This site on the DUF664 domain-containing protein from Micromonospora posed a problem of mixed chemistry. Its largely helical surface set small nonpolar side chains among acidic and basic ones, so a nanobody had to cover the greasy patches while accommodating the charges beside them. Every structure and binding outcome described here was computed, and none came from an experiment.

Target sequence: MSLRTYAADEREMLLVFLQRQRDQVVCGVADFPEDARRVATPNGLTVPRLVCHLRDVERCWLRRWFAGEKDLAAFGLDTDDLGVPPTPDRVPLPELVEAYVAESRRCDEVVAAHGLDDVAANGRHTLRWILHHLVAETARHLGHLDLLREAAAGGPADGPVDGGATVITPAPAVRPRTGASPR

Starting nanobody: QVQLVESGGGLVQPGGSLRLSCAASGFNFKRGVMGWYRQAPGKQRELVARFYGGKFKDYADSVKGRFTISGDNAKNTVYLQMNSLKPEDTAVYYCNAIDFGGGGSGDGYEYWGQGTQVTVSS

A model of the two together, with the target as the first chain:
């Protein structure tokens, strides 16, 4: 693997790599057709669910667990739409992307105010660890997004599959387990 | 390989408008990010606006509601419409592009234009 020729410290590299993953997610969704929003992996991951998940992962890791922001009702967004964390299935992709980008900017404010060796309010992780985790988590889901985009490009009616399926999806939609929960 | 050429800067009075253009060659902005940054004398370069995949837009709080980023896919050109200009908007404005590559790696190179001066002065 060839490294870039840039001279950059760890903080700059983490922030650049995280932003690159976020940017690619947003660009990948920009190219994704709304009429394919139900295209899913076998475990039920769709593009709307992926975007919502990534927004929640950043919010939980940087604002809730690192910065110690406690009252989710004070943030309102996740609890007020439907009285439960909103299912992304009925939310247009542009709104999900807007929420993700806005969350990313809020999280950047947290990161800008702290050093890499600062310990999260939960007492378990440094900011350094959390940023490495977010790079990996976002990159992993970018790979899932790439596969979902390929599946959508094949179209729901191209093969001799059953009449309604666009992807072989044998199980009900279940969000994949993620690194969002601290261990 | 990627080249960015800004134009449209100049001198304008407070409350005035300008439209900046950034023509890109060697770049497909439907698969990347284009944006505008600015740097005032003695200050760090700061984000103004970003245009993701030719579709989604993002703005710094200081310009939201006054500036609009847009693009023309056929010309591979991004625009920044700047309305209600203030003296605080005086800066060199830089076009920026991140190309996520036709090689499929997602290892985006970052490209910068040479900048265009915007001066808001009575």
């Amino acid at each position: 693997m060839s490294l870039r020729t840039y001279a950059a410290d760890e903080r700059e590299m983490l922030l650049v790599f995280l932003q690159r993953q976020r940017d690619q997610v947003v660009c990948g969704v920009a190219d994704f057709p709304e009429d394919a929003r139900r295209v899913a992996t076998p475990n039920g991951l769709t593009v709307p669910r992926l975007v919502c998940h990534l927004r929640d992962v950043e919010r939980c890791w940087l604002r809730r667990w690192f910065a110690g922001e406690k009252d989710l009702a004070a943030f309102g967004l996740d609890t007020d739409d439907l009285g439960v964390p909103p299912t992304p299935d009925r939310v247009p992709l542009p709104e999900l992307v807007e929420a993700y980008v806005a969350e990313s900017r809020r999280c950047d404010e947290v990161v800008a105010a702290h050093g890499l060796d600062d310990v999260a309010a939960n007492g378990r992780h440094t900011l350094r660890w959390i940023l490495h985790h977010l790079v990996a988590e976002t990159a992993r889901h970018l790979g899932h997004l790439d596969l979902l985009r390929e599946a959508a490009a094949g179209g729901p009616a191209d093969g001799p599959v059953d009449g309604g399926a666009t992807v072989i999806t044998p199980a009900p939609a279940v969000r994949p387990r993620t690194g969002a929960s601290p261990r | 390989q990627v080249q960015l050429v800004e134009s449209g800067g100049g001198l304008v009075q407070p409350g005035g408008s300008l439209r900046l253009s950034c023509a890109a060659s060697g770049f497909n902005f439907k698969r990347g990010v284009m944006g505008w940054y600015r740097q005032a004398p003695g200050k760090q370069r700061e984000l103004v606006a970003r245009f993701y995949g030719g579709k989604f837009k993002d703005y710094a709080d200081s310009v939201k509601g006054r500036f609009t980023i847009s693009g023309d896919n056929a010309k591979n050109t991004v625009y920044l419409q700047m309305n209600s200009l203030k003296p605080e908007d005086t800066a060199v404005y830089y076009c920026n592009a991140i190309d996520f590559g036709g090689g499929g790696s997602g290892d985006g190179y970052e490209y910068w234009g040479q900048g265009t001066q915007v001066t808001v002065s009575s």

Residues are numbered sequentially along each chain, not by an antibody scheme. The starting nanobody was the first baseline, meaning the best design so far, on which each new design was built and against which it was judged.

## Asp58Val/Phe100Trp

With Asp58Val/Phe100Trp introduced, the predicted affinity of the binder for the target fell. In CDR2, Asp58 had touched target Val101 and formed a salt bridge with target Arg105; valine kept only the packing. In CDR3, Phe100 had lain against target Arg20, Asp23, Gln24 and Cys27, and the larger tryptophan lost Arg20. Binder Phe56 also left target Val26 and Val29. Either change could have been responsible.

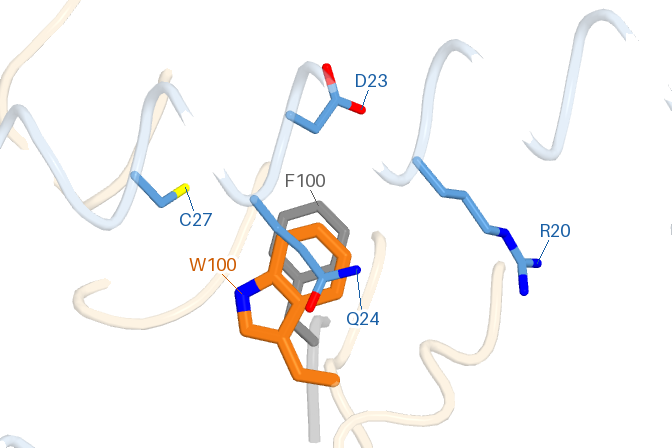
Phe100Trp beside target Arg20, Asp23, Gln24 and Cys27, with the old side chain gray, the new one orange and target residues blue. Throughout, dashed lines are the polar contacts of just the one model drawn; the discussion ignores those that don't recur across predictions.

## Arg31Tyr

Introducing Arg31Tyr gave no real shift in predicted binding. The CDR1 arginine had sat near the like charge of target Arg149, while tyrosine found no lasting partner. Binder Lys55 gained a salt bridge with target Asp31, and binder Phe56 traded target Val29, Ala30 and Pro94 for Glu98. Any repulsion was apparently mild, or its relief was offset. The baseline kept Arg31.

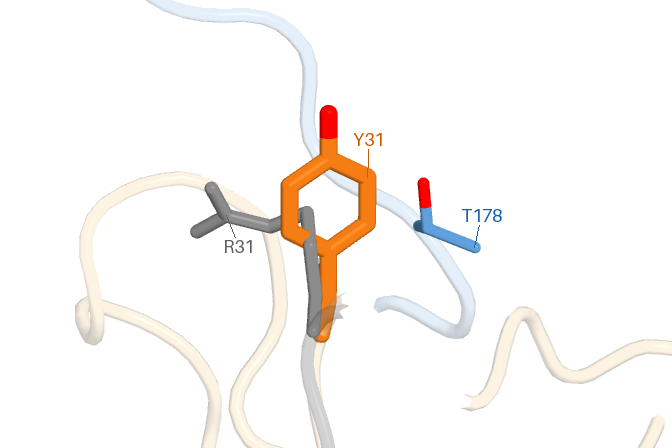
Arg31Tyr near target Thr178, with the old binder laid onto the new pose.

## Gly108Asp/Glu110Arg

Consider Gly108Asp/Glu110Arg in CDR3, which lowered the modelled affinity relative to the baseline. Both original residues had held target Arg20, Gly108 by a backbone hydrogen bond and Glu110 by a salt bridge. Asp108 merely packed against that arginine, Arg110 lay against target Val16, and the pose shifted. The new acid did not take over the salt bridge, and losing the polar hold on Arg20 probably outweighed the bonds gained in CDR2.

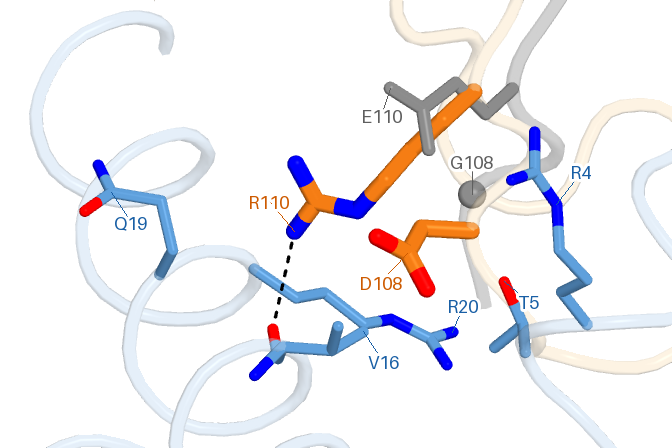
Gly108Asp/Glu110Arg with target Val16, Gln19 and Arg20 among the residues drawn.

## Arg50His/Phe56Met

With Arg50His/Phe56Met in place, predicted binding fell sharply. In CDR2, Arg50 had formed a salt bridge with target Asp23, and Phe56 had covered a nonpolar patch of target Val26, Val29, Ala30, Pro94 and Val97. Histidine is shorter and mostly neutral, and methionine lacks a rigid aromatic face. The variant could not be placed reliably on the target, so its contacts were unknown, as was each change's share of the loss.

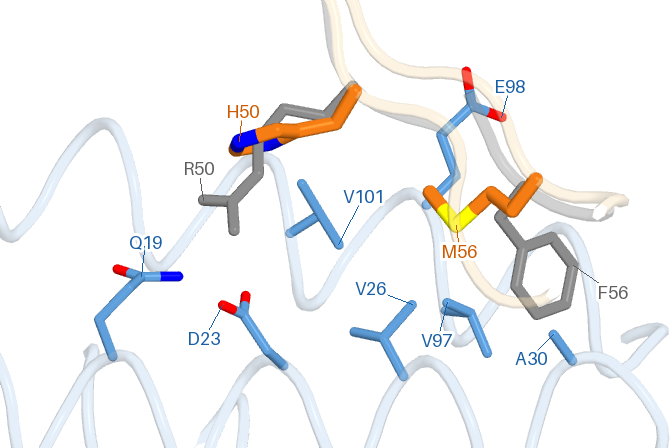
Arg50His/Phe56Met with target residues including Asp23, Val26, Ala30 and Val97.

## Gly32Trp

Once Gly32Trp was introduced in CDR1, the computed affinity dropped. Glycine had only grazed target Cys27, and tryptophan did no more despite its size. The neighbouring contacts rearranged, with binder Phe56 leaving target Val29, Ala30 and Pro94, but a similar move had been tolerated with Arg31Tyr. The loop may have needed glycine's compactness or backbone freedom.

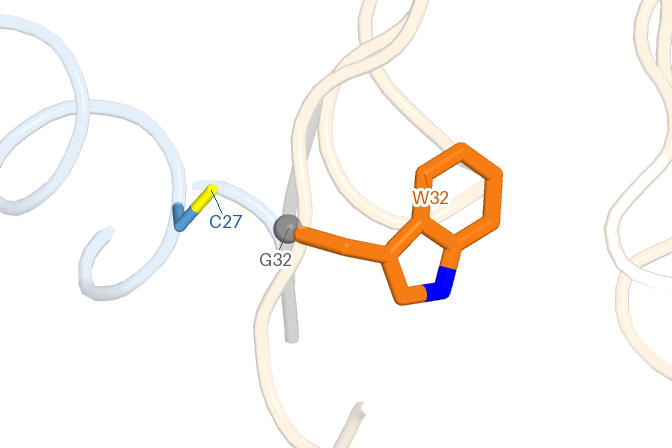
Gly32Trp beside target Cys27.

## Tyr52Asp

Introducing Tyr52Asp brought a large decline in predicted binding. The CDR2 tyrosine had packed against target Asp23, Val26 and Cys27, and no dependable pose emerged without it. Aspartate removed the ring and would have put a negative charge near Asp23, a plausible double penalty.

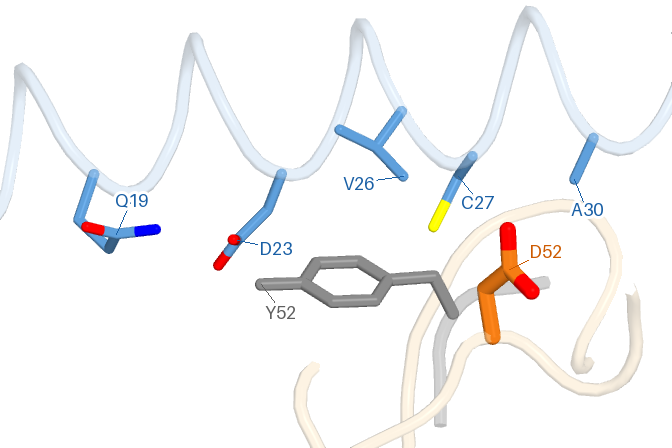
Tyr52Asp laid onto the earlier design's pose, near target Asp23, Val26 and Cys27.

## Phe100Val/Gly106Arg

Next came Phe100Val/Gly106Arg in CDR3, and the expected affinity was lower than the baseline's. Of the target residues that Phe100 had covered, valine reached only Gln24. Gly106 had made no regular contact, and arginine just brushed target Arg20 in a shifted pose. The lost aromatic surface was a likely cost, although the changes were not tested separately.

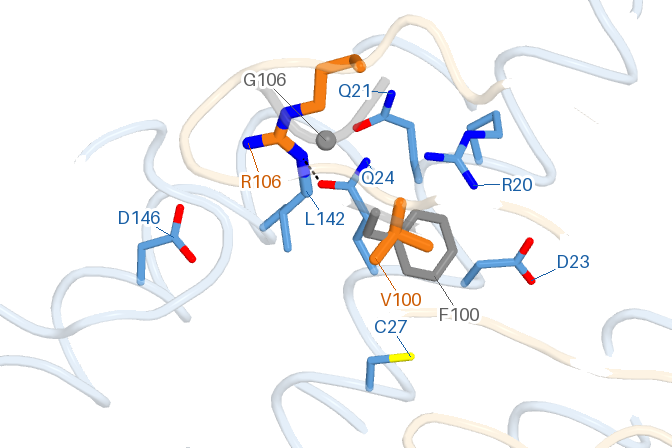
Phe100Val/Gly106Arg with target residues including Arg20, Asp23, Gln24 and Cys27.

## Gly53Phe

With Gly53Phe in place in CDR2, modelled binding fell. Glycine had lightly touched target Cys27 and Ala30, whereas phenylalanine made no sustained contact. The pose shifted, and binder Phe56 moved from target Val29, Ala30 and Pro94 toward Glu98 and Val101. The ring was probably too large for a position so close to the helix.

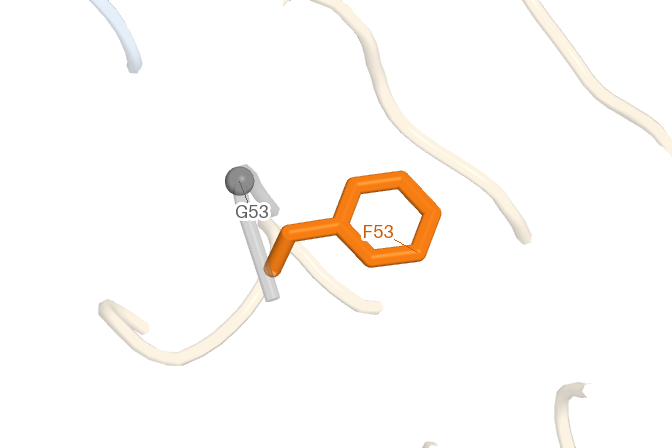
Gly53Phe, with the old binder laid onto the new pose and no target residue close enough to be drawn.

## Tyr52Arg

With Tyr52Arg introduced, the predicted affinity went down. Arginine formed a salt bridge with target Asp23 and packed on Val26 and Val101, but gave up the tyrosine's contact with Cys27. Binder Asp61 also came near the like charge of target Glu109. The loss was smaller than with aspartate, suggesting that a complementary charge helped but could not replace the ring.

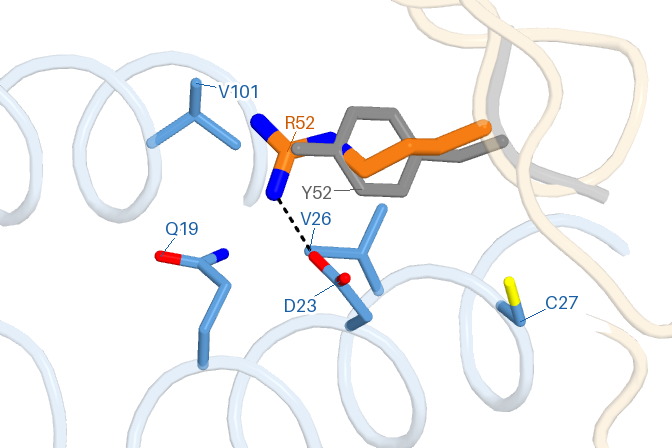
Tyr52Arg among target Gln19, Asp23, Val26, Cys27 and Val101.

## Gly32His

Introducing Gly32His produced a decline in computed binding. Like glycine, histidine scarcely reached target Cys27. The pose shifted, and although binder Tyr52 gained a hydrogen bond to target Asp23, it lost Cys27, while binder Phe56 lost target Val26 and Val29. Together with the tryptophan result, this suggested that bulk here disturbed the neighbours without adding useful packing.

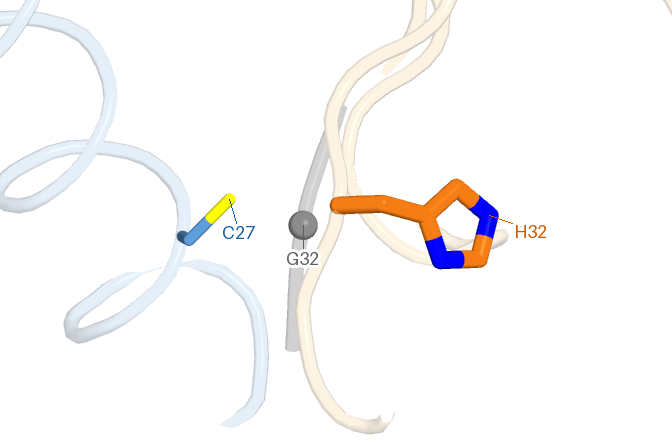
Gly32His beside target Cys27.

## Phe100Trp/Gly106Arg

Consider Phe100Trp/Gly106Arg, for which the predicted affinity was below the baseline's. In a shifted pose, Arg106 gained a salt bridge with target Asp146 and a backbone hydrogen bond to target Gln24, where glycine had been largely free. Trp100 kept target Asp23 and Gln24 but lost Arg20 and Cys27. Every design replacing Phe100 had lost its packing on Arg20 and fared worse, though each carried another change too.

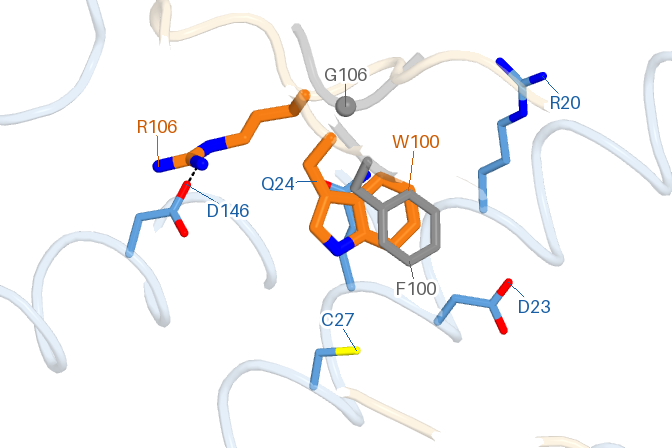
Phe100Trp/Gly106Arg among target Arg20, Asp23, Gln24, Cys27 and Asp146.

## Gly53Ala/Asp107Pro

With Gly53Ala/Asp107Pro in place, predicted binding rose. Ala53 packed on target Cys27, which glycine had only skimmed. In CDR3, Pro107 lightly touched target Arg20, where aspartate had made no stable contact. Binder Lys55 gained a hydrogen bond to the backbone of target Ala30, and the backbone of binder Gly104 gained one to target Gln24.

A methyl group may have fitted where phenylalanine had not, and proline may have stiffened the glycine-rich loop, but neither was isolated. Both changes were carried into the new baseline.

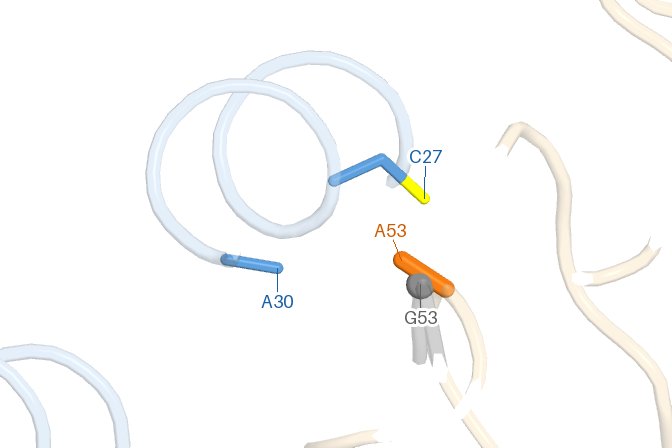
Gly53Ala beside target Cys27 and Ala30.

## Lys55Gly

When Lys55Gly was introduced in CDR2, the modelled affinity fell. Lysine had packed against target Ala30 and hydrogen-bonded to its backbone, while glycine kept only a faint touch. Binder Phe56 also slid from target Ala30 and Pro94 toward Glu98 and Val101. The long side chain probably helped to secure this edge of the interface.

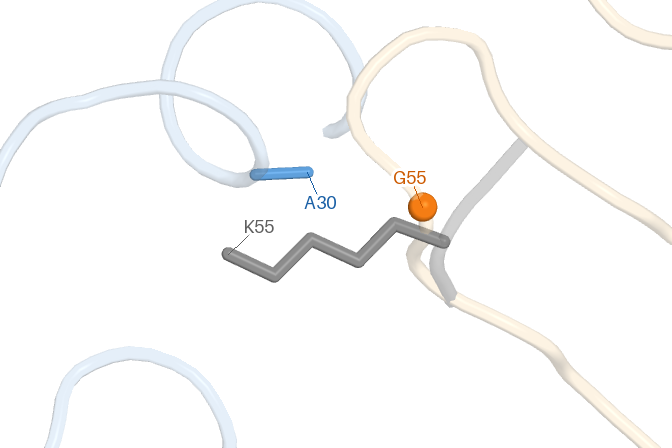
Lys55Gly beside target Ala30.

## Gly104Arg

Introducing Gly104Arg in CDR3 left predicted binding about the same. The backbone hydrogen bond to target Gln24 survived, but the new positive charge sat near target Arg149. Binder Phe56 regained target Val29. The position evidently had room for a large side chain, though repulsion may have cancelled any benefit. The change was not kept.

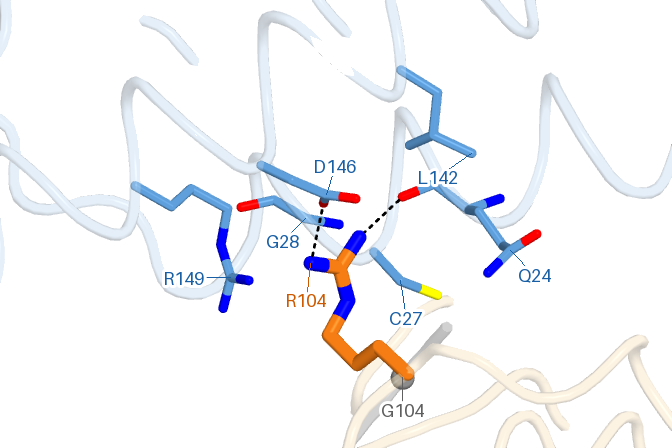
Gly104Arg with target residues including Gln24, Asp146 and Arg149.

## Gly102Lys

The next change was Gly102Lys, which neither raised nor lowered the expected affinity appreciably. Neither residue made lasting contact with the target, so this part of CDR3 probably faced solvent, where lysine is easily tolerated. The baseline retained glycine.

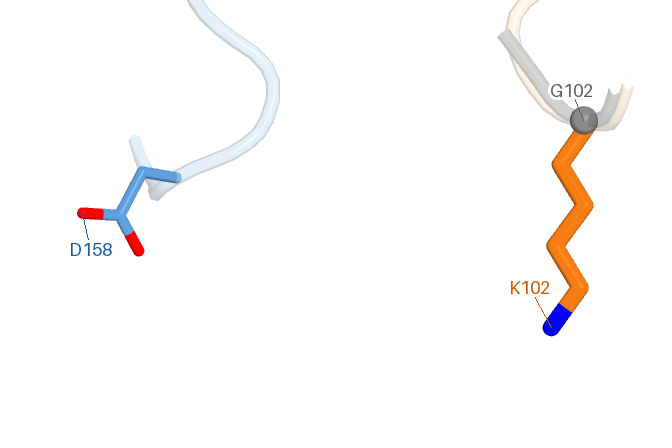
Gly102Lys with target Asp158.

## Gly104Phe

With Gly104Phe in place, computed binding rose. The backbone still hydrogen-bonded to target Gln24, and the ring now packed against target Cys27, Gly28, Asp31 and Arg149. An aromatic face can lie over the bare backbone of a glycine and alongside an arginine without repulsion, which may explain why it did better than Arg104.

The pose shifted. Binder Lys55 exchanged its hydrogen bond to target Ala30 for a salt bridge with Asp31, binder Tyr52 hydrogen-bonded to target Asp23, and binder Phe56 traded target Ala30 and Pro94 for Glu98. This design became the baseline.

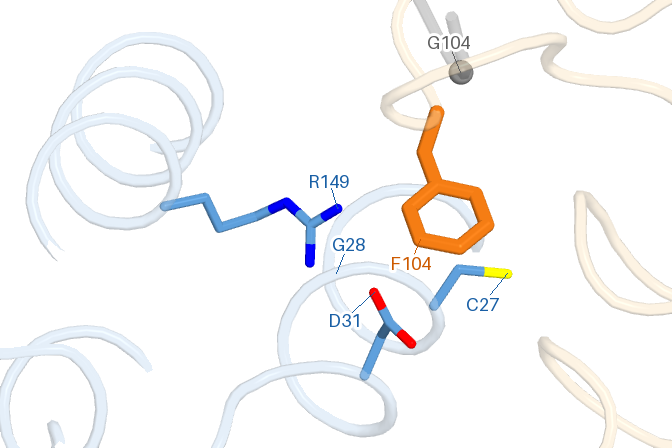
Gly104Phe among target Cys27, Gly28, Asp31 and Arg149.

## Asp58Glu

With Asp58Glu introduced, the predicted affinity increased. Glutamate kept both the packing on target Val101 and the salt bridge with target Arg105, while binder Tyr52 lost its hydrogen bond to target Asp23. These contacts did not explain the gain, although the extra methylene might have eased the reach to Arg105. The change was kept.

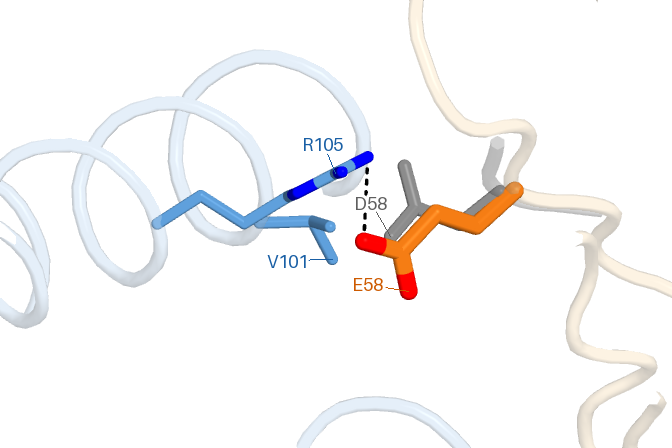
Asp58Glu beside target Val101 and Arg105.

## What the target wanted

The best design carried Gly53Ala/Asp58Glu/Gly104Phe/Asp107Pro. It was predicted to bind far better than the starting nanobody, with a confidently modelled interface.

Final nanobody: QVQLVESGGGLVQPGGSLRLSCAASGFNFKRGVMGWYRQAPGKQRELVARFYAGKFKEYADSVKGRFTISGDNAKNTVYLQMNSLKPEDTAVYYCNAIDFGGGFSGPGYEYWGQGTQVTVSS

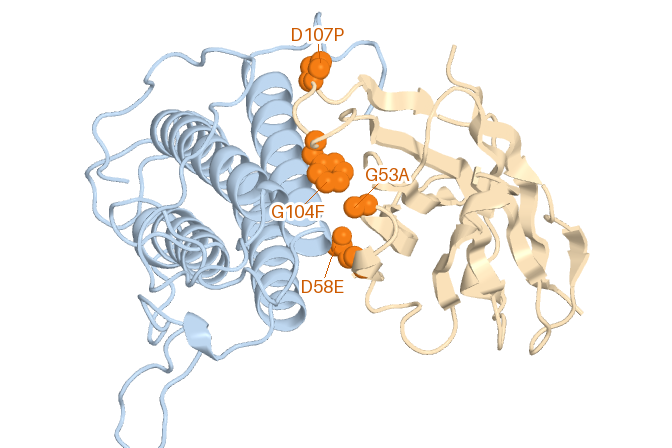
The final complex, with the target pale blue, the binder pale orange and the side chains that differ from the start as orange spheres.

The predictions favored aromatic rings along the target helix running from Arg20 to Asp31. Binder Tyr52 covered target Asp23, Val26 and Cys27; Phe100 covered Arg20, Asp23 and Gln24; and Phe104 covered Cys27 and Gly28, reaching to Asp31 and Arg149. Binder Phe56 bridged target Val26 to Val97, Glu98 and Val101, though its exact partners varied in better and worse designs alike. Changes made singly supported Tyr52 and Phe104, whereas the case for Phe56 and Phe100 rested on paired changes.

Around the rings, the favored design matched charges: binder Arg50 with target Asp23, Lys55 with Asp31, Glu58 with Arg105, and Glu110 with Arg20. Its CDR3 backbone hydrogen-bonded to target Gln24 at positions 104 and 106 and to Arg20 at 108, with proline at 107. Small residues suited binder positions 32 and 53, close to target Cys27.

The predictions argued against bulk at those tight positions, a charged replacement for Tyr52, stripping the side chain from Lys55, and giving up the polar hold on target Arg20. Tyrosine at binder position 31 and positive charge at 102 or 104 offered no expected gain, and a new salt bridge did not make up for lost aromatic packing.